# Designing a minibinder for a PglD N-terminal domain-containing protein

The target is a PglD N-terminal domain-containing protein from Actinomycetes.

Target sequence: MSTVPLVILGAGGFGREVHDVVEAINSAAVEKGGVPKFDVIGFLDDSPRDEYLVAERGLTVLGPLDRLDALPDEVEYVIGIGNGEVRRRLDQRGFRFGRRSPVLVHPRAVVGQHRVTFGPGVIVCAGAVITTNVRLGRHVHLNLNVTVGHDSVLDDYATVNPNASVSGGSQLGSGALVGTGAVVLQGLKVGLDSSVGAAACVVRDVPDGLTVVGVPARAIEPRRAPWRHGSDASEPGGKR

Starting binder: MSDDTLSPEEVEEYDREIKIWIRPDGSQLVEFADPADEEFFRERGINPDEATTRELIRVFKQILRARR

Predicted starting complex, target first:
Amino acid sequence: MSTVPLVILGAGGFGREVHDVVEAINSAAVEKGGVPKFDVIGFLDDSPRDEYLVAERGLTVLGPLDRLDALPDEVEYVIGIGNGEVRRRLDQRGFRFGRRSPVLVHPRAVVGQHRVTFGPGVIVCAGAVITTNVRLGRHVHLNLNVTVGHDSVLDDYATVNPNASVSGGSQLGSGALVGTGAVVLQGLKVGLDSSVGAAACVVRDVPDGLTVVGVPARAIEPRRAPWRHGSDASEPGGKR
Amino acid sequence: MSDDTLSPEEVEEYDREIKIWIRPDGSQLVEFADPADEEFFRERGINPDEATTRELIRVFKQILRARR
């Protein structure tokens, strides 16, 4: 099959950037004398905003996200939504019906050729560099100018935001988020569903489910129960 | 529910057992947590590395039925 029909889940800013990645892939293929790799049929979004920006691309929002179930079987999907847990839920919806999600690698990304593997639905944006012996799980997003060093493993639905660096030998757990411009030093584990704050420098392992910030990065307080936040003597453990 | 779709509960089982990897040249590699499940594919003449997502699901559902 030469050209793949494709729907983009999410019509927000990142979803439109994903469309830019697809256009760049298509232009590079045509410039090399081939045909476009993808035929983007439109977007799906539950709460579309600024639909005129989609329309200016010659596309539309075809309906809410659950319309994915009703699209022709040959239509593949990618997820242009920055939240990893949302991507997990949408991806499970897509693949449980046997629908394929392709890997998108921007032509201006640099990808090592030795033992590098991608899960379905991985998106690698412009300027990203993946070196050698790297494994990226399902729907991992590497945003603009991200670096991923040798022997790193990024588990399913991990998100690496623009300009972040994941040093060699590091592991990101499923759903982990590395914030804009953050650094994870060599050989560290960033836990399942944890978050690294923008511009933070991770110098030791990050436990599952925690948010770390700063240089050096350290954990911030877990969220309190919303109803009792900061105002009630029943607050557990007192102040830290 | 068809032969090539997963129930929500089956999605979790599938996800634990079957991992799909794609190389930079576009070729597929499928890893199994349990080698017996890979052998189940092979016994039926199916190379998982060349299977479609629908075919992977179809055979996986046969594995689930065989375990009962």

Nothing here has been measured: all structures and all effects on binding are a model's predictions.

1. What does Tyr14→His do in the binder's first helix? The design scores about level with the starting binder, which remains the template, the best design so far. Either ring rests against the target's Phe95, suggesting that this contact tolerates a smaller aromatic side chain.

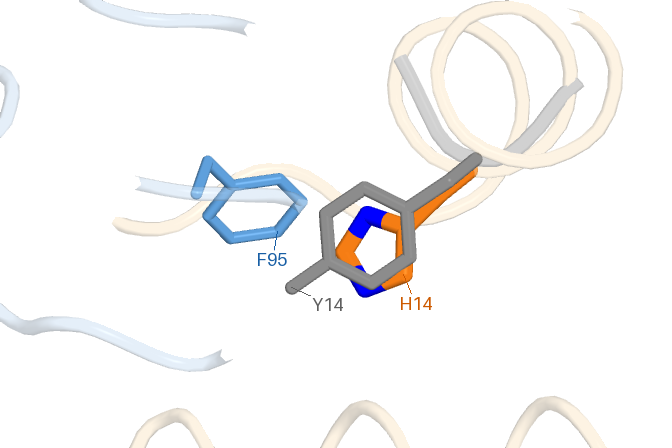
Tyr14→His beside the target's Phe95, with the old side chain gray, the new one orange and target residues blue. In every panel, a dashed line is a polar contact in that particular model; a bond that most other predictions lack is treated as absent in the text.

2. How does the binder fare with Leu6→Gly in its opening loop, Glu12→Val in the first helix and Thr53→Val in the third? It is far less likely to bind, by the model. No reliable bound arrangement emerges, so new contacts cannot be read. In the template, Leu6 lies against the target's Phe95 and Arg96 and hydrogen-bonds to Arg96 through its backbone. Flexible glycine might loosen this anchor, but no replacement is isolated.

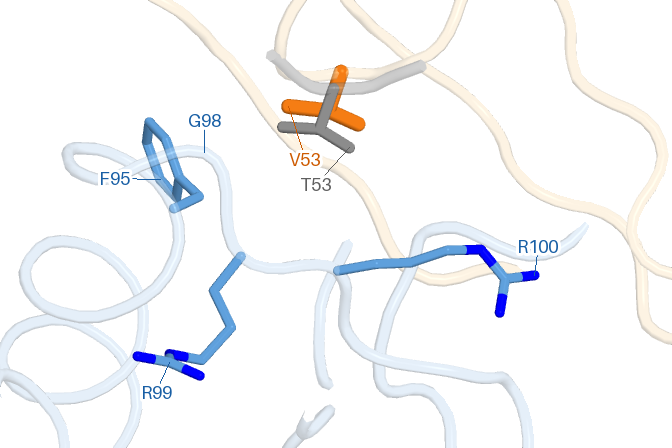
Thr53→Val, laid onto the earlier design's pose, near the target's Phe95, Gly98, Arg99 and Arg100.

3. What about Leu6→Lys alone? This is predicted to diminish binding sharply. Lysine only grazes the target's Arg96, losing the backbone hydrogen bonds and the contact with Phe95. A positive side chain probably sits poorly beside that arginine.

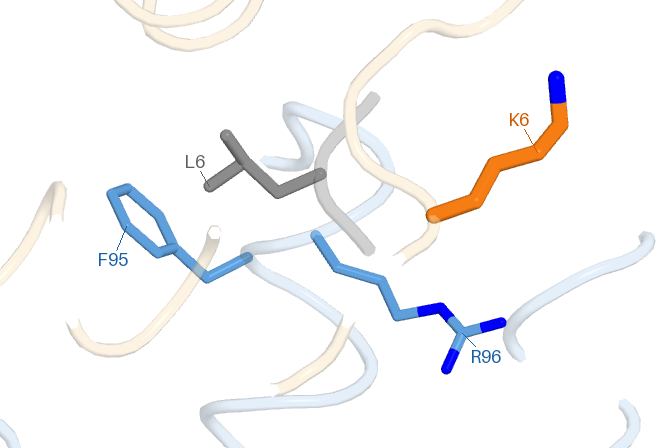
Leu6→Lys with the target's Phe95 and Arg96.

4. What follows from Leu6→Trp and Ser7→Trp in the opening loop, with Arg54→Lys in the third helix? The design scores far below the template. Trp6 touches the target's Arg96 without leucine's backbone hydrogen bonds, Trp7 finds no lasting partner, and the binder's Thr5 leaves the target's Phe97. Lys54 preserves the salt bridge to the target's Asp73, so the disturbed loop is the likelier cause.

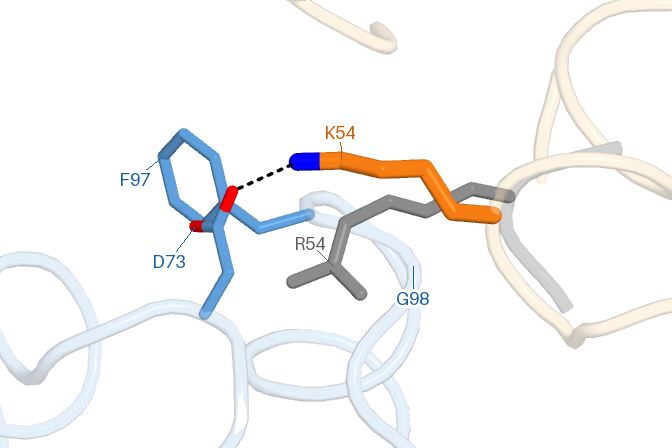
Arg54→Lys with the target's Asp73, Phe97 and Gly98.

5. What is the effect of Asp15→Phe in the first helix? It is predicted to boost binding, and this design becomes the template. Aspartate sat near the target's Asp156, a like charge, whereas phenylalanine lies against the target's Phe95 and Arg138. Relief of repulsion and burial of nonpolar surface plausibly both help.

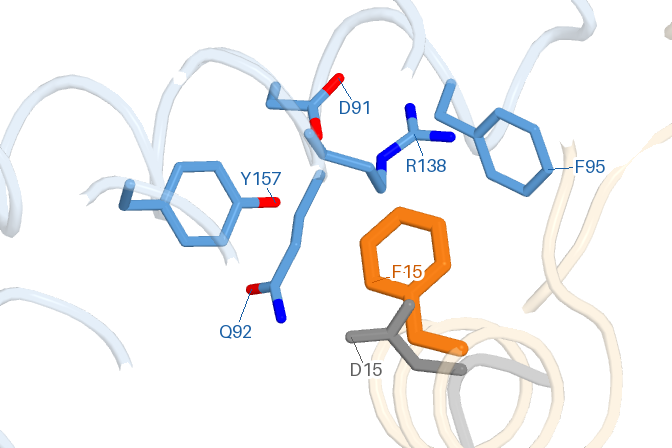
Asp15→Phe among the target's Asp91, Gln92, Phe95, Arg138 and Tyr157.

6. How do Tyr14→Phe, Pro24→Val in the loop after the first strand, and Thr53→Pro work together? The design scores above the template, and all three are carried forward. Phe14 stays on the target's Phe95, which the binder's Ile20 now also reaches. Pro53 keeps the target's Gly98 and trades Phe95 for Arg100. Val24 retains the target's Val116 but loses Val111 and Phe118. These mixed changes do not single out a cause.

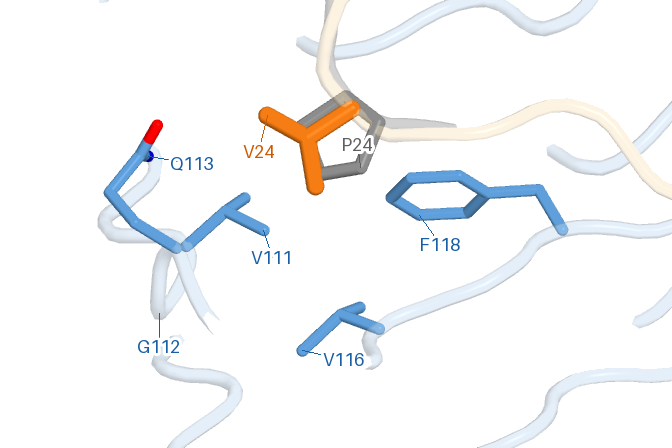
Pro24→Val near the target's Val111, Val116 and Phe118.

7. Does Ile20→Val in the first strand matter? Predicted binding hardly moves, and the template stands. The shorter side chain still meets the target's Pro120 but no longer reaches Phe95, a contact that seems dispensable here.

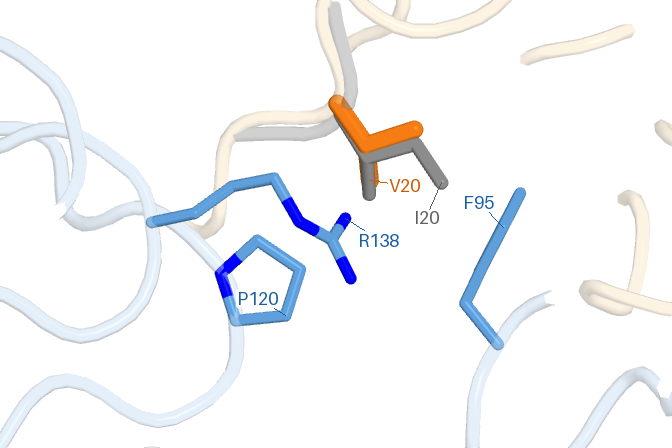
Ile20→Val with the target's Phe95, Pro120 and Arg138.

8. What comes of Val11→Ala in the first helix, Arg23→Gln in the first strand and Ile57→Met in the third helix? The design is less likely to bind, by the model. Valine fitted against the target's Gln92 and Arg96, while alanine merely brushes Arg96. Residue 23 stays peripheral, and Met57 adds the target's Arg96 and Gly98 to its Phe95 contact. The binder's Leu6 slips off Phe95. Looser packing near the opening loop may be responsible.

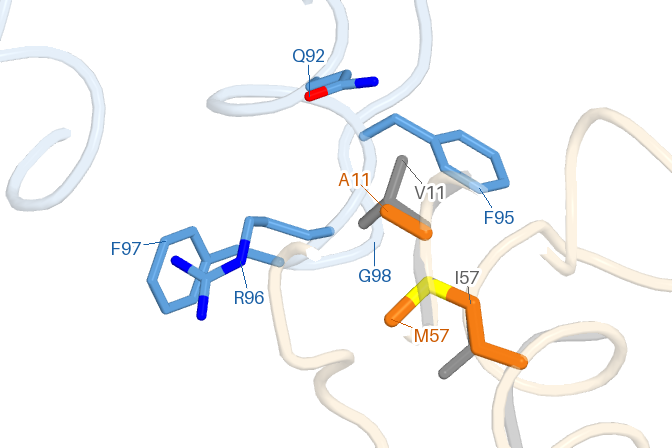
Ile57→Met and Val11→Ala around the target's Gln92, Phe95, Arg96 and Gly98.

9. Where do Glu12→Lys, Phe15→Met and Ile57→Gly leave the binder? It scores about even with the template, which stays. Lys12 gives up a salt bridge to the target's Arg88 and leans on Gln92. Met15 keeps the target's Phe95 and Arg138 and adds Asp91 and Gln92. Gly57 loses the target's Phe95, and the opening loop sheds part of its hold, including a backbone hydrogen bond. Gains may offset losses.

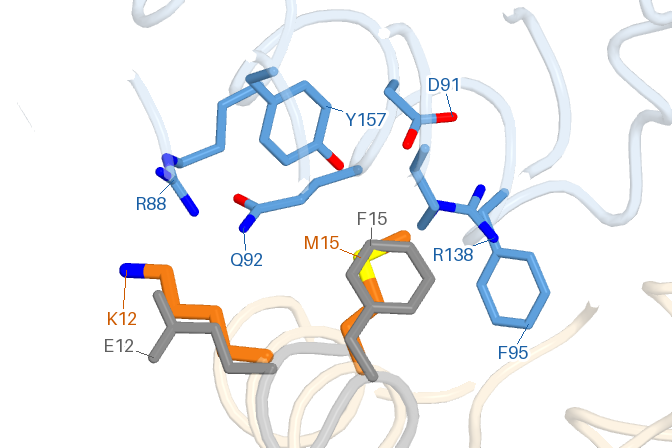
Phe15→Met and Glu12→Lys near the target's Arg88, Gln92, Phe95 and Arg138.

10. And if Phe15→Met comes with Glu12→Asn and, in the first strand, Lys19→Arg? No clear change in binding is predicted, so none is kept. Asn12 exchanges the salt bridge for a hydrogen bond to the target's Gln92, and Arg19 pairs with the target's Asp156, which lysine scarcely reached. Met15 again covers the target's Phe95 and Arg138, suggesting that nonpolar bulk can serve without a ring.

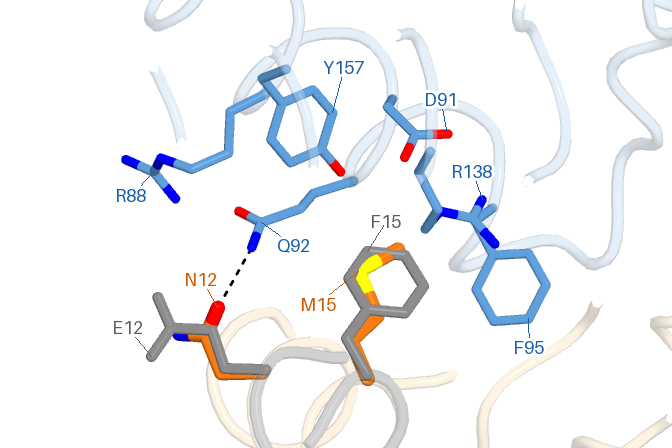
Phe15→Met and Glu12→Asn near the target's Arg88, Gln92, Phe95 and Arg138.

11. What happens with Leu6→Ala, Trp21→Lys in the first strand and Glu31→Asp in the second? The design scores much like the template and is set aside. Ala6 loses leucine's packing but keeps its backbone hydrogen bonds to the target's Arg96. Lysine and tryptophan lost those bonds, so they may matter more than the side chain. Lys21 still touches the target's Thr117 but brings a like charge near Arg135, and Asp31 drops its salt bridge to that arginine. The contacts do not explain why this costs so little.

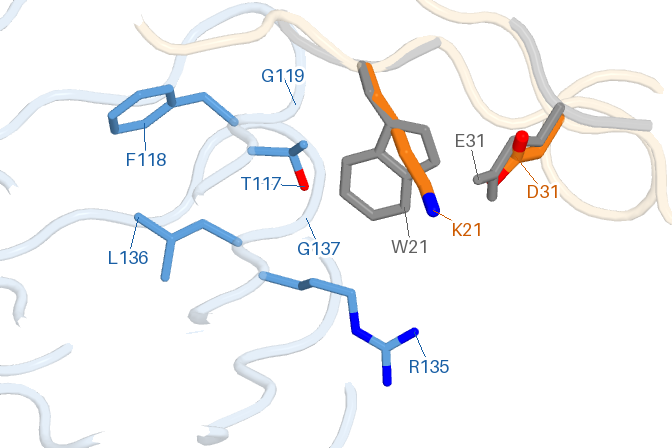
Trp21→Lys and Glu31→Asp near the target's Thr117, Arg135 and Gly137.

12. How does the model judge Phe14→Ile, Phe15→Gln and Arg23→Leu? It predicts greatly diminished binding. Ile14 and Gln15 keep their predecessors' partners, and Leu23 remains marginal, but the binder's Ile20 and Ile57 come off the target's Phe95. Exchanging both rings for a branched and a polar side chain may spoil the fit around Phe95, though no single replacement can be blamed.

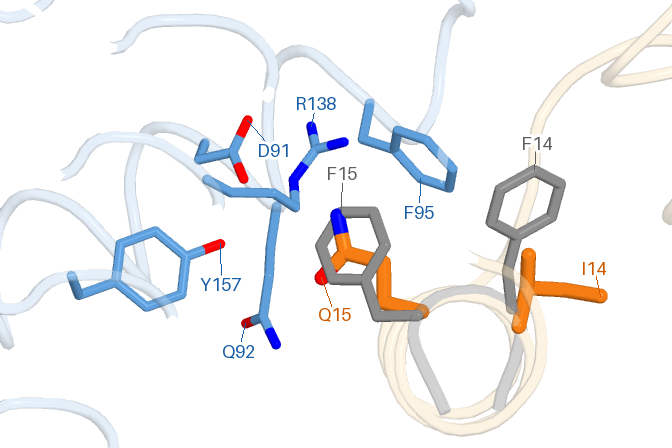
Phe15→Gln and Phe14→Ile near the target's Gln92, Phe95 and Arg138.

13. What do Glu12→Ser, Val24→Leu and, in the second strand, Leu29→Arg bring? The design is about as likely to bind as the template, by the model, and is not adopted. Ser12 hydrogen-bonds to the target's Gln92 instead of pairing with Arg88. Leu24 shifts from the target's Val116 to Val111 and Phe118, still a nonpolar match. Arg29 approaches the target's Arg135 with no evident net penalty.

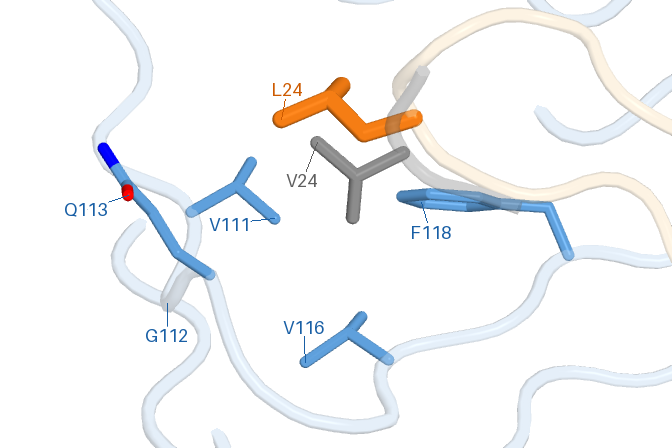
Val24→Leu with the target's Val111, Val116 and Phe118.

14. What does Arg23→Gln do by itself? It scores on a par with the template, which is retained. Both side chains only skim the target's Val116 and Thr117. This points to positions 11 or 57 as the source of the drop in design 8.

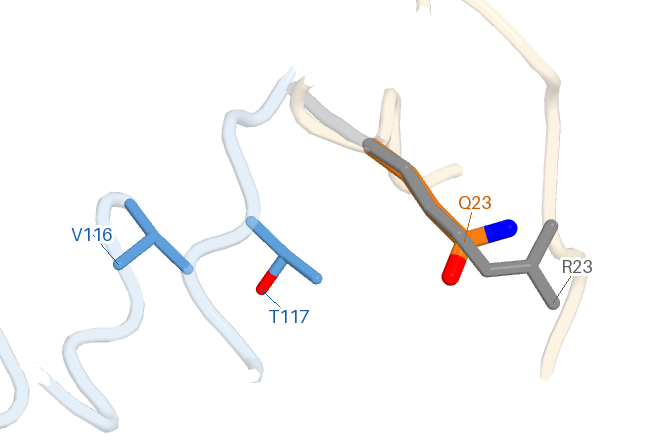
Arg23→Gln beside the target's Val116 and Thr117.

15. What if Val24→Pro restores the original residue? Predicted binding is essentially unchanged, and valine stays. Proline regains the target's Val111 and Phe118 alongside Val116, so wider contact need not mean a better design. The gain in design 6 probably came from positions 14 or 53.

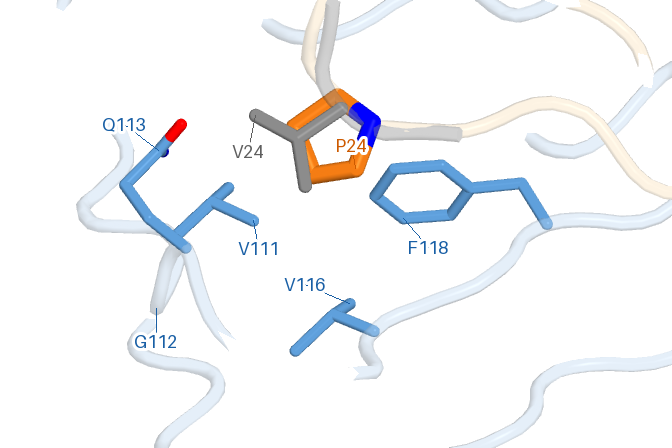
Val24→Pro with the target's Val111, Val116 and Phe118.

16. What if Val24→Pro is joined by Phe15→Asp and, in a loop after the second strand, Ala33→Asp? The design scores below the template. Pro24 sits as in design 15, and residue 33 has no stable target contact in either form. Asp15 abandons the target's Phe95 and Arg138, the likeliest cause given design 5.

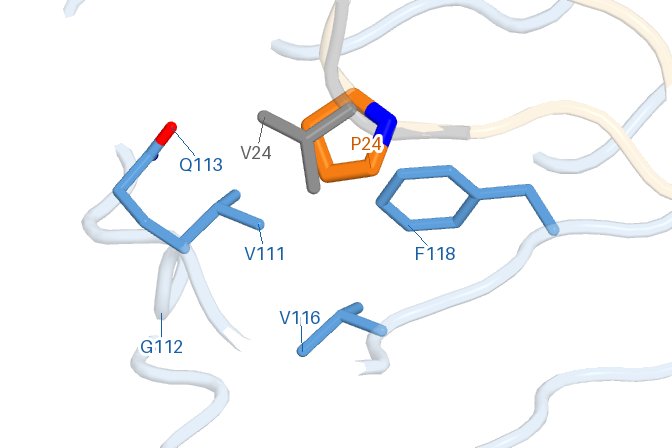
Val24→Pro near the target's Val111, Val116 and Phe118.

17. How does Trp21→Tyr compare? It is predicted neither to boost nor to diminish binding appreciably, and tryptophan remains. Tyrosine holds the target's Thr117 and Arg135 but lets go of Gly137, so the smaller ring appears sufficient.

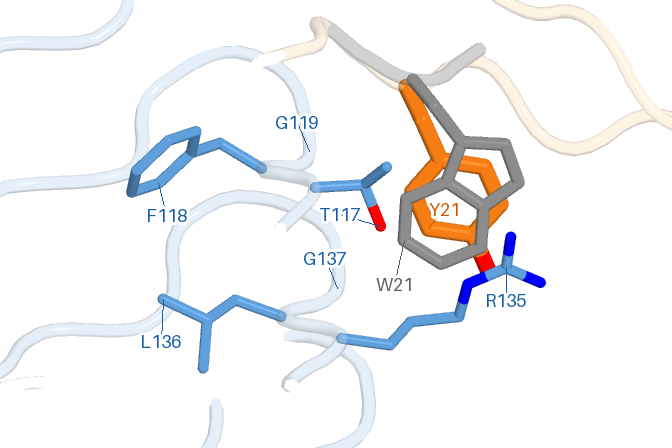
Trp21→Tyr with the target's Thr117, Arg135 and Gly137.

18. What results from Thr52→Gln, just before the third helix? The design scores close to the template and does not displace it. Threonine rests against the target's Arg100, while glutamine hydrogen-bonds to it. Either interaction seems adequate.

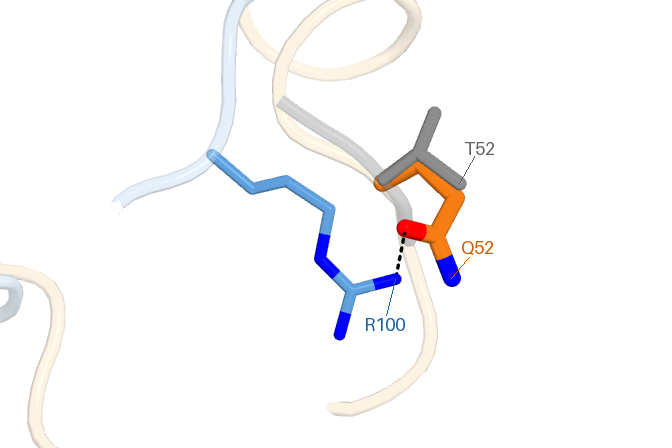
Thr52→Gln beside the target's Arg100.

The best overall is design 6, carrying Tyr14→Phe, Asp15→Phe, Pro24→Val and Thr53→Pro. It scores above the starting binder, and its interface is predicted with confidence.

Final binder: MSDDTLSPEEVEEFFREIKIWIRVDGSQLVEFADPADEEFFRERGINPDEATPRELIRVFKQILRARR

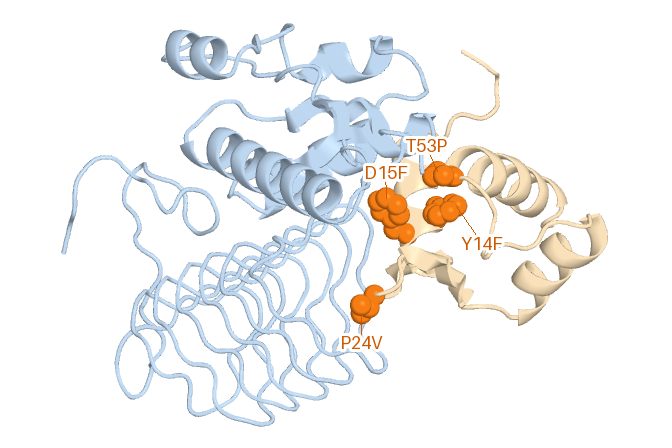
The final complex, with the target pale blue, the binder pale orange and side chains that differ from the start as orange spheres.

The predictions favor a binder that surrounds the target's Phe95 with nonpolar side chains, here from positions 6, 14, 15, 20 and 57. Position 15 gives the clearest lesson: phenylalanine suits it, and methionine appears to as well. An aromatic ring at 14, valine at 11 and proline at 53 are worth keeping, though their individual contributions are unproven. Position 6 does best with leucine or alanine, which leave its backbone bonded to the target's Arg96.

The favored designs also keep the binder's Ile22 backbone paired with the target's Phe118, and a positive residue at 54 facing the target's Asp73, though neither feature is tested alone. Binder positions 12, 21, 23, 24 and 52 tolerate variation. The predictions argue against aspartate at 15 and lysine at 6 and, less directly, against glycine or tryptophan at 6 and removing both rings at 14 and 15.